User: The target is an Inhibitor I9 domain-containing protein from Pezizomycotina.

Target sequence: MPTYIVTCKDDASPEQVESAKQHAKDQGGKITHEYSLIKGFAVEYPNDAVQTLESHEHIQTVEADQEVRTQ

Starting nanobody binder: ELQLVESGGGLVQAGGSLTVSCAASGRTLSYFHQAWSRQAPGKERELVAGIMHLGKIMYADTVKGRFTISRDNAKNTLYLQMNSLKPEDTAMYYCAAEPASIRHLGDPHIYWGQGTQVTVSG

Here is the predicted structure of the unmutated complex.
């Protein structure tokens, strides 16, 4: 399963962030890291289900964890 | 080690504009989320704007439309252009780098700068 980097909305409460993580787990995801600076987490998640992360009410962005290329 | 140094803060009139910068040294920021946070006296530090490691940008609702975050990879420098400044924007502005990909970096350490003061009068 690919790894995705997920950020929650800035106004998300700690409980709303936990809800987003639980949603990802319920969909078959595995949380690999939790961010402190940004409200968010890294998750191994089914590629064909990424829309269910993107559509969650407390999730702001979803980005694939891939190699960064030089400009 | 990664070091972050902010500059460009100062006193500005309400309605004015100011750009703050954050120069990074010691290592590249390729696998880091980068962000500006701010802290007013007596308040909690709040996220203002961020750039995720692959380039997605996010803003706090309180600054959306007024502030622009950007970065110059060649200079290893993060910027925050602040327009239509309000007295409520008065704060110490900090840049930060948080590991986005532990897989590539191996260490979850978050780096913070010392901050630059922005004061909006009026």
């Amino acid at each position: 399963m690919p790894t995705y980097i997920v950020t929650c909305k800035d106004d998300a409460s700690p409980e709303q962030v936990e809800s987003a993580k639980q949603h990802a787990k319920d969909q078959g995801g595995k949380i690999t890291h939790e961010y402190s600076l940004i409200k968010g987490f890294a998750v191994e998640y089914p590629n064909d289900a990424v829309q269910t992360l993107e559509s969650h009410e407390h999730i702001q962005t979803v980005e694939a964890d891939q190699e960064v290329r030089t400009q | 080690e990664l070091q972050l140094v902010e500059s460009g803060g100062g006193l500005v009139q309400a309605g004015g504009s100011l750009t703050v910068s954050c120069a990074a040294s010691g290592r590249t920021l390729s696998y880091f989320h980068q962000a500006w946070s701010r802290q007013a006296p007596g308040k909690e530090r709040e996220l203002v704007a961020g750039i995720m490691h692959l380039g997605k940008i996010m803003y706090a609702d309180t600054v959306k439309g007024r502030f622009t975050i950007s970065r110059d990879n060649a200079k290893n420098t993060l910027y925050l252009q602040m327009n239509s400044l309000k007295p409520e924007d008065t704060a110490m502005y900090y840049c930060a780098a948080e590991p986005a990909s532990i897989r590539h970096l191996g260490d979850p350490h978050i780096y913070w700068g010392q901050g630059t003061q922005v004061t909006v009068s009026g």

Model: All the structures and binding changes discussed here are computed predictions, not measurements.

User: What happens in the first round, with K56→Y, M58→Q and I102→P in the binder?

Model: Together they are predicted to boost binding, and this becomes the baseline. In CDR2, Y56 rests against target Q60, whereas K56 met target T61 and the V62 backbone. Q58 trades methionine's contacts with target T7 and Q60 for hydrogen bonds to the C8 and K39 backbones. In CDR3, position 102 moves from target H33 to A42 and D65. The pose shifts, and binder Y59 gains a backbone hydrogen bond to target D10. The new bonds may help, but no single replacement can be credited.

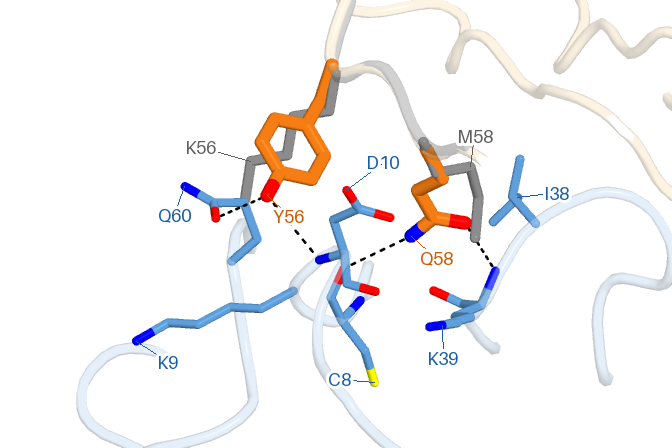
M58→Q and K56→Y near target C8, K39 and Q60, with the old binder laid onto the new pose, old side chains gray, new ones orange and target residues blue. In every panel, a dashed line is a polar contact in that particular model; the discussion ignores those that don't recur across predictions.

User: What about A35→V, G50→D and A100→V?

Model: Predicted affinity falls, so the baseline stays. V35 still meets target L37, D50 presses against target I38, and V100 keeps its backbone bond to target Y35 while reaching I5. However, binder L47 loses target L37, and binder Q58 loses target K39. Extra bulk and a charge beside a hydrophobic patch may disturb the fit.

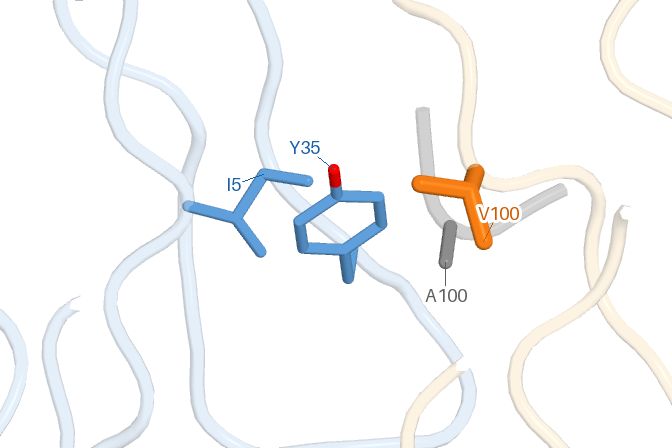
A100→V beside target I5 and Y35.

User: How do A97→I, P102→F and P108→S fare?

Model: They are predicted to diminish binding and are dropped. F102 leaves target A42 and D65 for target H33. Position 97 only grazes target L37 either way, and S108 loses a faint contact with target H33. Position 102 changes most, though the effects cannot be separated.

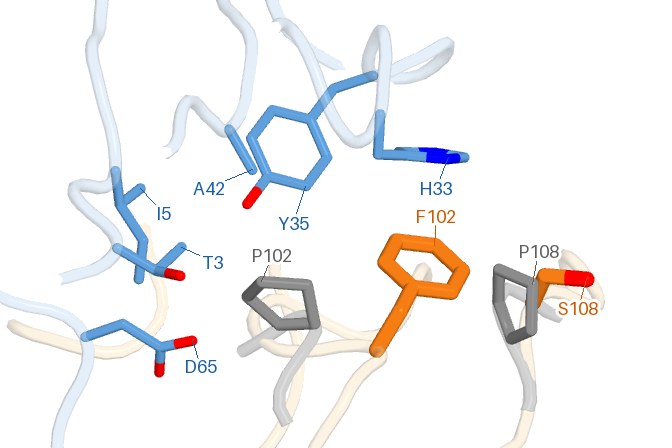
P102→F and P108→S with target H33, A42 and D65.

User: And Q58→R alone?

Model: Predicted affinity falls, and glutamine stays. The variant cannot be placed reliably, so its contacts are unknown. A longer, positive side chain may be a poor match for the target C8 and K39 backbone groups that glutamine bonds to.

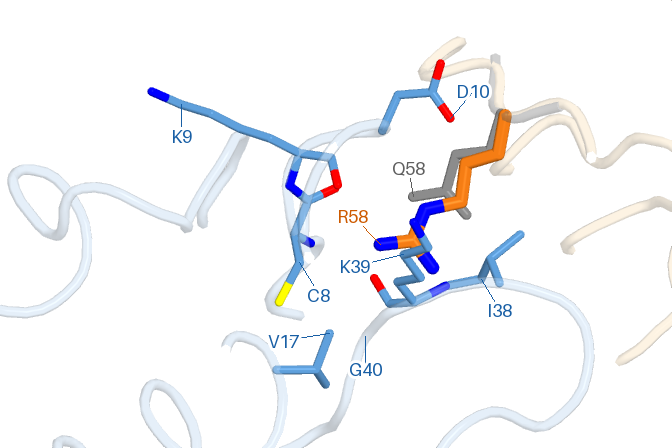
Q58→R laid onto the baseline pose, near target C8, D10 and K39.

User: What if Q58→R comes with A96→D and S101→G?

Model: Predicted affinity falls sharply, and the set is discarded. No dependable pose emerges. In the baseline, A96 touches target L37 and S101 hydrogen-bonds to target D65, so placing a charge against leucine and removing a hydroxyl plausibly add to the cost of arginine.

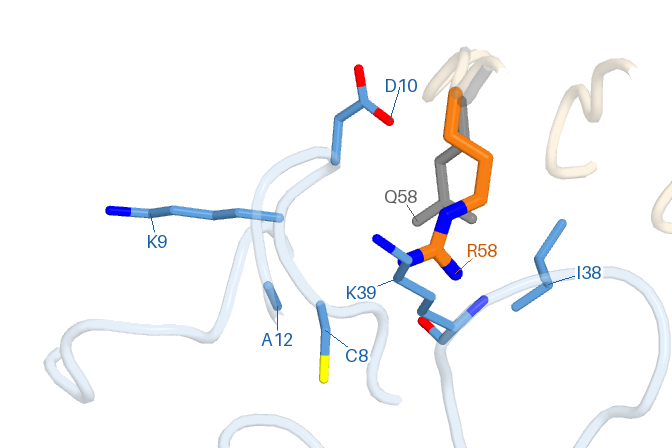
Q58→R in this variant, overlaid on the baseline pose beside target C8, D10 and K39.

User: What does E98→Y do?

Model: It is predicted to diminish binding greatly, so E98 stays. This CDR3 glutamate lies along target Y35, S36 and L37, hydrogen-bonding to the backbone of the latter two and to target H33. The tyrosine variant's placement is uncertain. A carboxylate can accept several hydrogen bonds in a small space, which a bulky ring probably cannot reproduce.

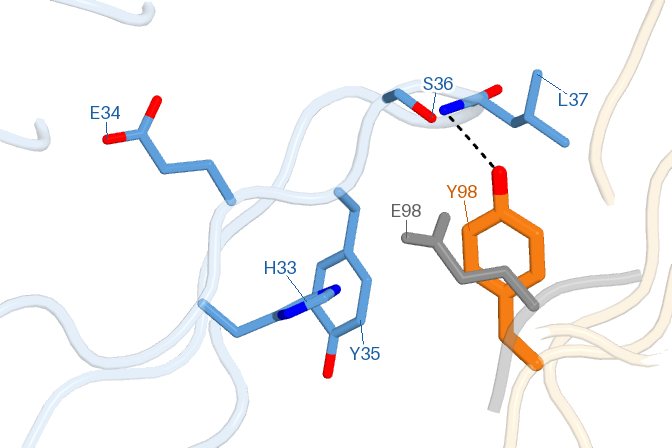
E98→Y with target H33, Y35, S36 and L37.

User: How about Y31→L in CDR1?

Model: Predicted affinity is about the same, and the baseline holds. Tyrosine leans on target T70, while leucine finds no lasting partner, suggesting that this contact contributes little.

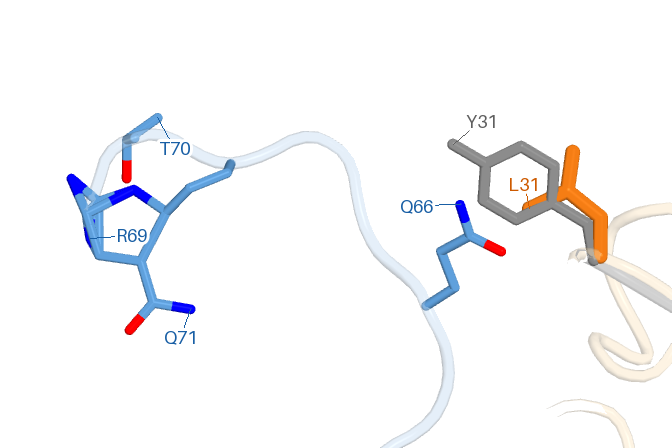
Y31→L near target R69, T70 and Q71.

User: What comes of H53→I?

Model: This replacement is predicted to diminish binding and is not kept. The CDR2 histidine touches target I5 and hydrogen-bonds to target E63, whereas isoleucine merely rests against E63. That acidic side chain likely prefers a partner able to donate a hydrogen bond.

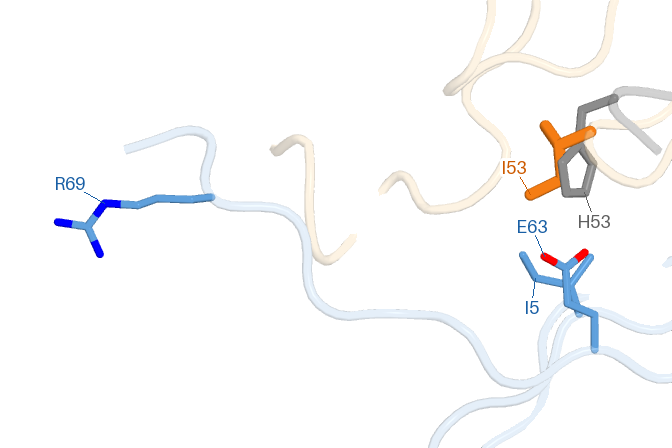
H53→I beside target I5 and E63.

User: And L54→F, Y56→F and A100→L together?

Model: Predicted affinity falls, leaving the baseline in place. There, L54 meets target E63, Y56 meets target Q60, and A100 makes a backbone bond to target Y35. The variant has no trustworthy pose, so crowding by the larger residues at 54 and 100 is only a possibility.

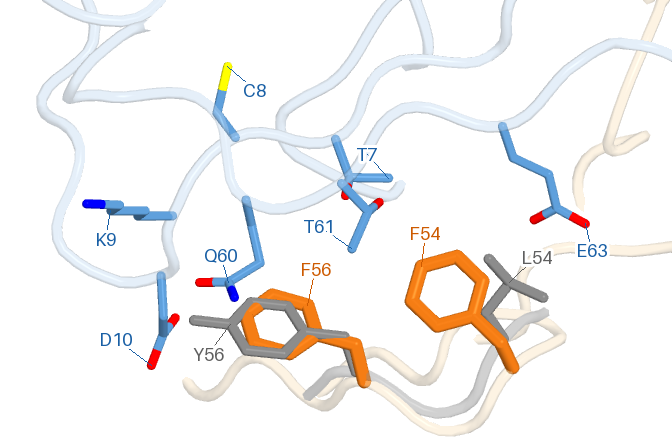
Y56→F and L54→F with target Q60, T61 and E63.

User: What happens with Q58→S?

Model: Serine is predicted to diminish binding, so Q58 remains. It just brushes target D10, and the hydrogen bonds to the target C8 and K39 backbones disappear. Although polar, serine seems too short to span the gap.

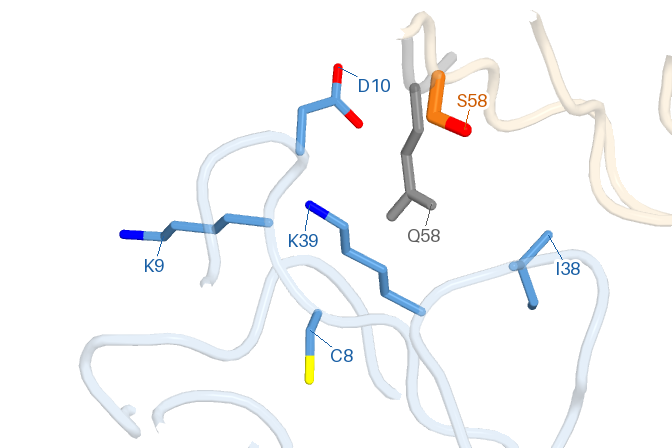
Q58→S near target C8, D10 and K39.

User: What about M52→S?

Model: Predicted affinity rises, and S52 joins the baseline. Methionine sits against target T7 and I38, while serine hardly reaches them, and binder Q58 gains contact with I38. The smaller CDR2 residue may give glutamine room to settle, outweighing its own lost contacts.

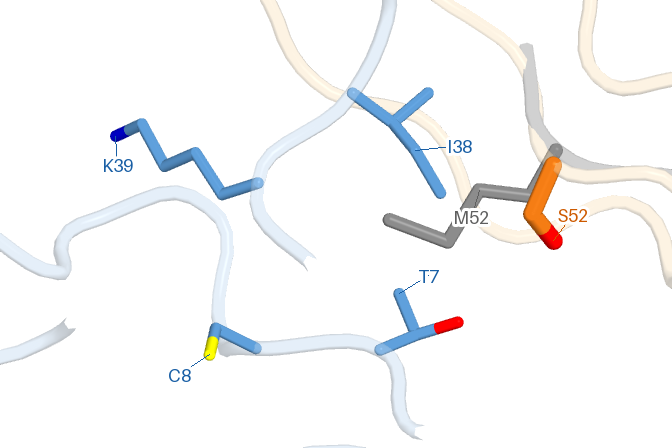
M52→S beside target T7 and I38.

User: How does a round with Q34→L, H104→G and G106→P go?

Model: Predicted binding is essentially unchanged, and none is carried forward. Position 34 stays marginal to target L37, G104 loses histidine's contact with target V68, and position 106 has no stable partner either way. These side chains appear to carry little of the interface.

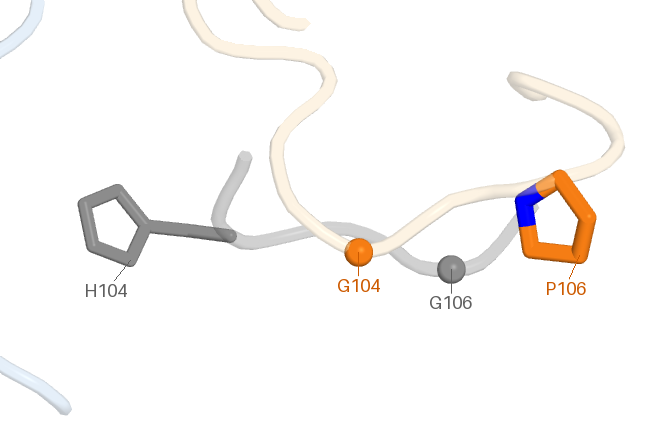
H104→G and G106→P, with the old binder laid onto the new pose and no target residue close enough to draw.

User: What do H33→I, H53→L and A96→M do in the binder?

Model: They are predicted to diminish binding and are set aside. Binder I33 keeps target Y35 and I38 and adds L37, which position 96 also still touches. L53 loses the hydrogen bond to target E63 and most contact with target I5. That echoes H53→I, although the other replacements may contribute.

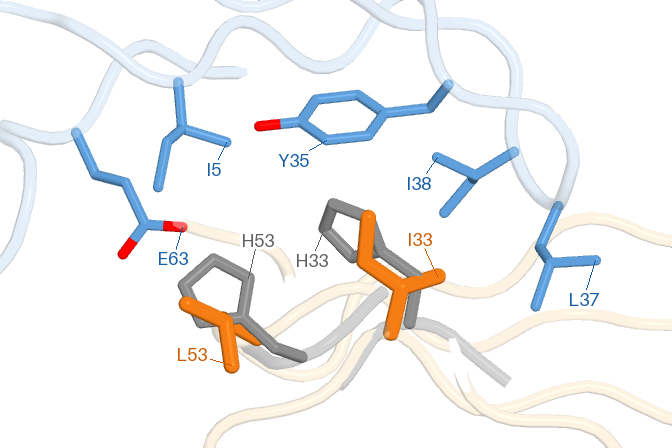
Binder H33→I and H53→L with target I5, Y35, L37, I38 and E63.

User: And H104→W?

Model: Predicted affinity stays level, so the baseline keeps histidine. Tryptophan gives up the contact with target V68 and forms no steady alternative. As in the round containing G104, that contact looks dispensable.

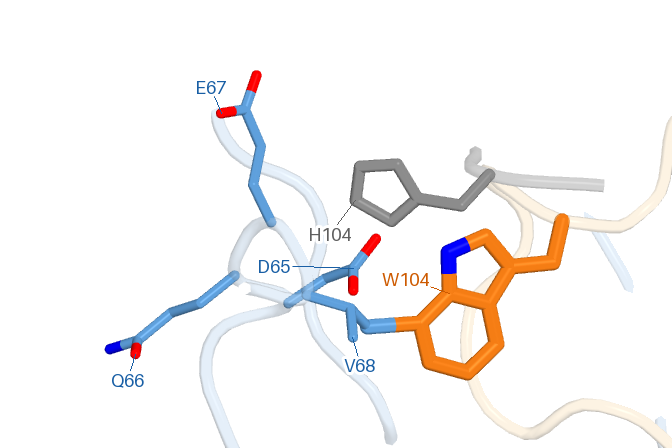
H104→W near target E67 and V68.

User: What is the effect of A100→G?

Model: Predicted affinity falls, and alanine is retained. The backbone hydrogen bond to target Y35 survives, so the contacts do not explain the result. Glycine might make CDR3 more flexible and costlier to hold in its bound shape.

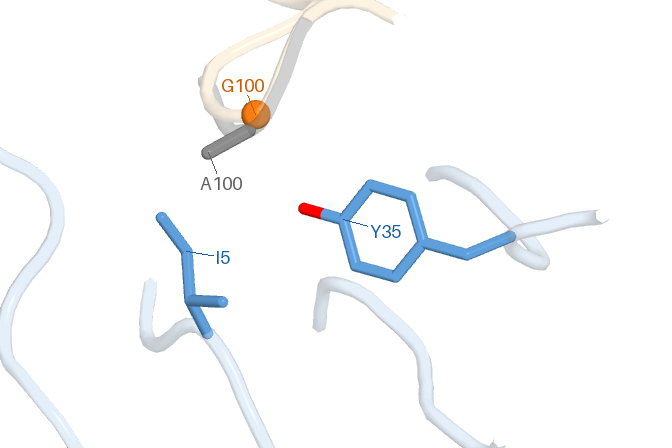
A100→G beside target I5 and Y35.

User: How about I57→T, Q58→E and P99→H?

Model: There is little change in predicted binding, and the baseline stands. E58 keeps the hydrogen bond to the target K39 backbone but loses the one to C8. Positions 57 and 99 still only skim target D10 and Y35. Binder Y31, H53 and L54 gain contacts with target I5, E63 and T61, respectively. Those gains, and glutamate's similar shape to glutamine, may offset the lost bond.

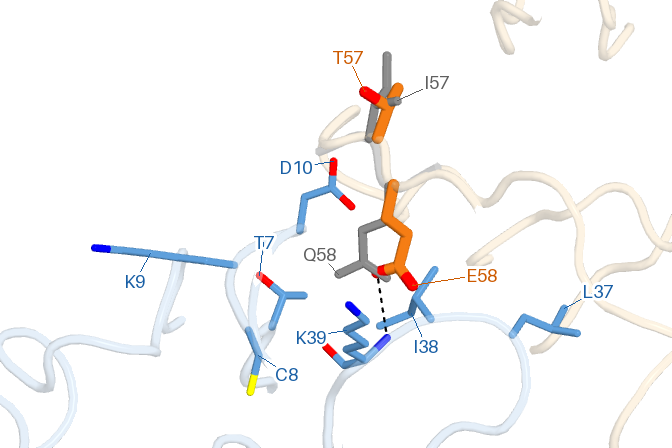
Q58→E and I57→T with target C8, D10, I38 and K39.

User: What follows from Y31→A, A35→F and S52→M?

Model: Predicted affinity falls steeply, and all three are dropped. The model cannot settle on a pose. Y31 has no steady contact in this baseline, while S52→M undoes a favorable replacement. A35 sits against target L37, where phenylalanine may not fit, but its share of the loss is unknown.

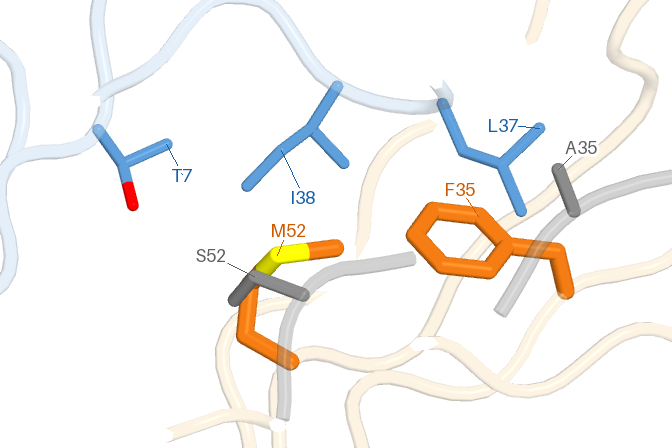
A35→F and S52→M near target T7, L37 and I38.

User: What does R103→H do?

Model: Predicted affinity hardly moves, so arginine stays. Arginine lies against target D65, whereas histidine hydrogen-bonds to target T3 and D65, and binder H53 gains packing with target E63. The two appear to be comparable ways of engaging this polar patch.

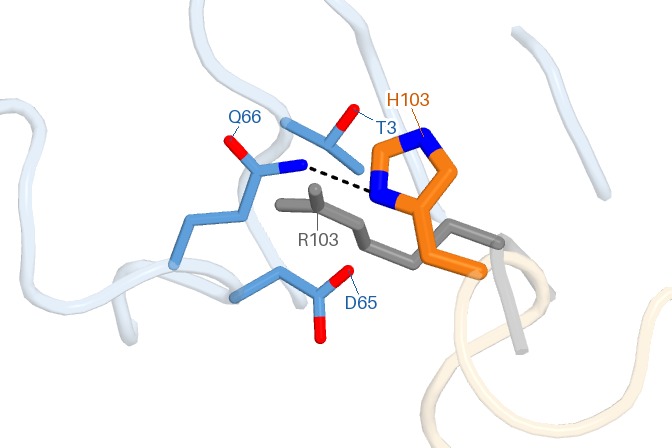
R103→H beside target T3 and D65.

User: And T28→K?

Model: It is predicted to boost binding and enters the baseline. Neither residue at this CDR1 position holds a contact with the target, although binder H53 gains packing against target E63. The contacts offer no direct explanation, so any effect on loop shape or long-range charge attraction is conjecture.

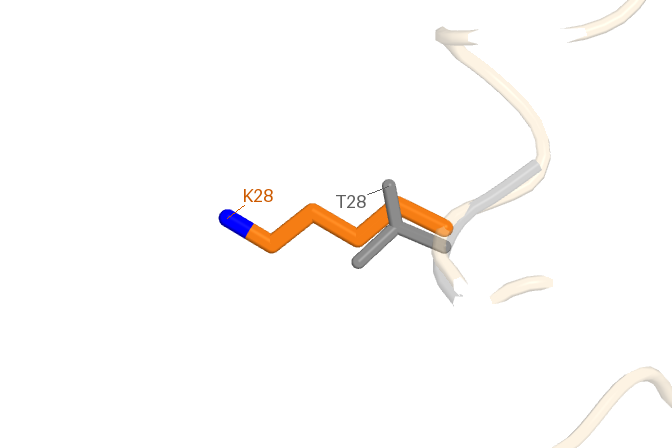
T28→K, with no target residue near enough to be drawn.

User: Which design is best overall?

Model: The one carrying T28→K, M52→S, K56→Y, M58→Q and I102→P. Its predicted affinity is far above that of the start, and its interface is modelled with confidence.

Final sequence: ELQLVESGGGLVQAGGSLTVSCAASGRKLSYFHQAWSRQAPGKERELVAGISHLGYIQYADTVKGRFTISRDNAKNTLYLQMNSLKPEDTAMYYCAAEPASPRHLGDPHIYWGQGTQVTVSG

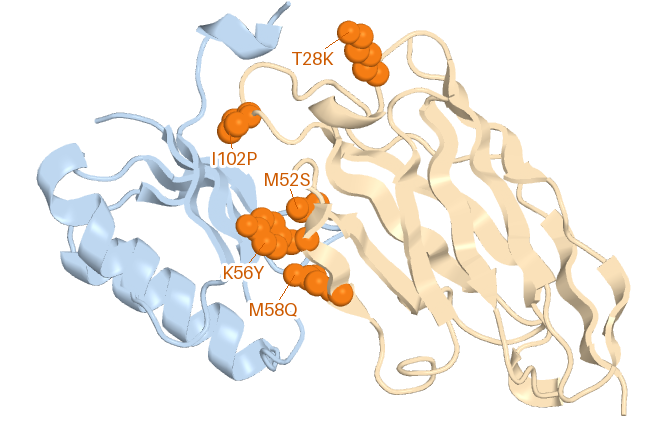
The whole final complex, with the target pale blue, the binder pale orange and side chains that differ from the start as orange spheres.

User: What does this target want from a binder?

Model: The predictions favor hydrogen bonds to the target backbone around a hydrophobic patch at L37 and I38. Binder E98 supplies a carboxylate for target S36 and L37, and binder position 58 suits a polar side chain of glutamine's length, reaching target C8 and K39. Binder H53 offers a hydrogen bond to target E63, while binder S101 and R103 engage target D65, with histidine comparable at 103.

For packing, they favor serine over methionine at binder 52 and alanine over glycine at 100. The alanines at binder 35 and 96, against target L37, also look worth keeping, as do binder Y56 and P102, though that evidence comes from combined replacements. Lysine is favored at binder 28 without a direct contact, and positions 31 and 104 appear tolerant.

In the binder, the predictions argue against tyrosine at 98, arginine or serine at 58, aliphatic residues at 53 and, more tentatively, added bulk or charge at the small positions facing target L37 and I38.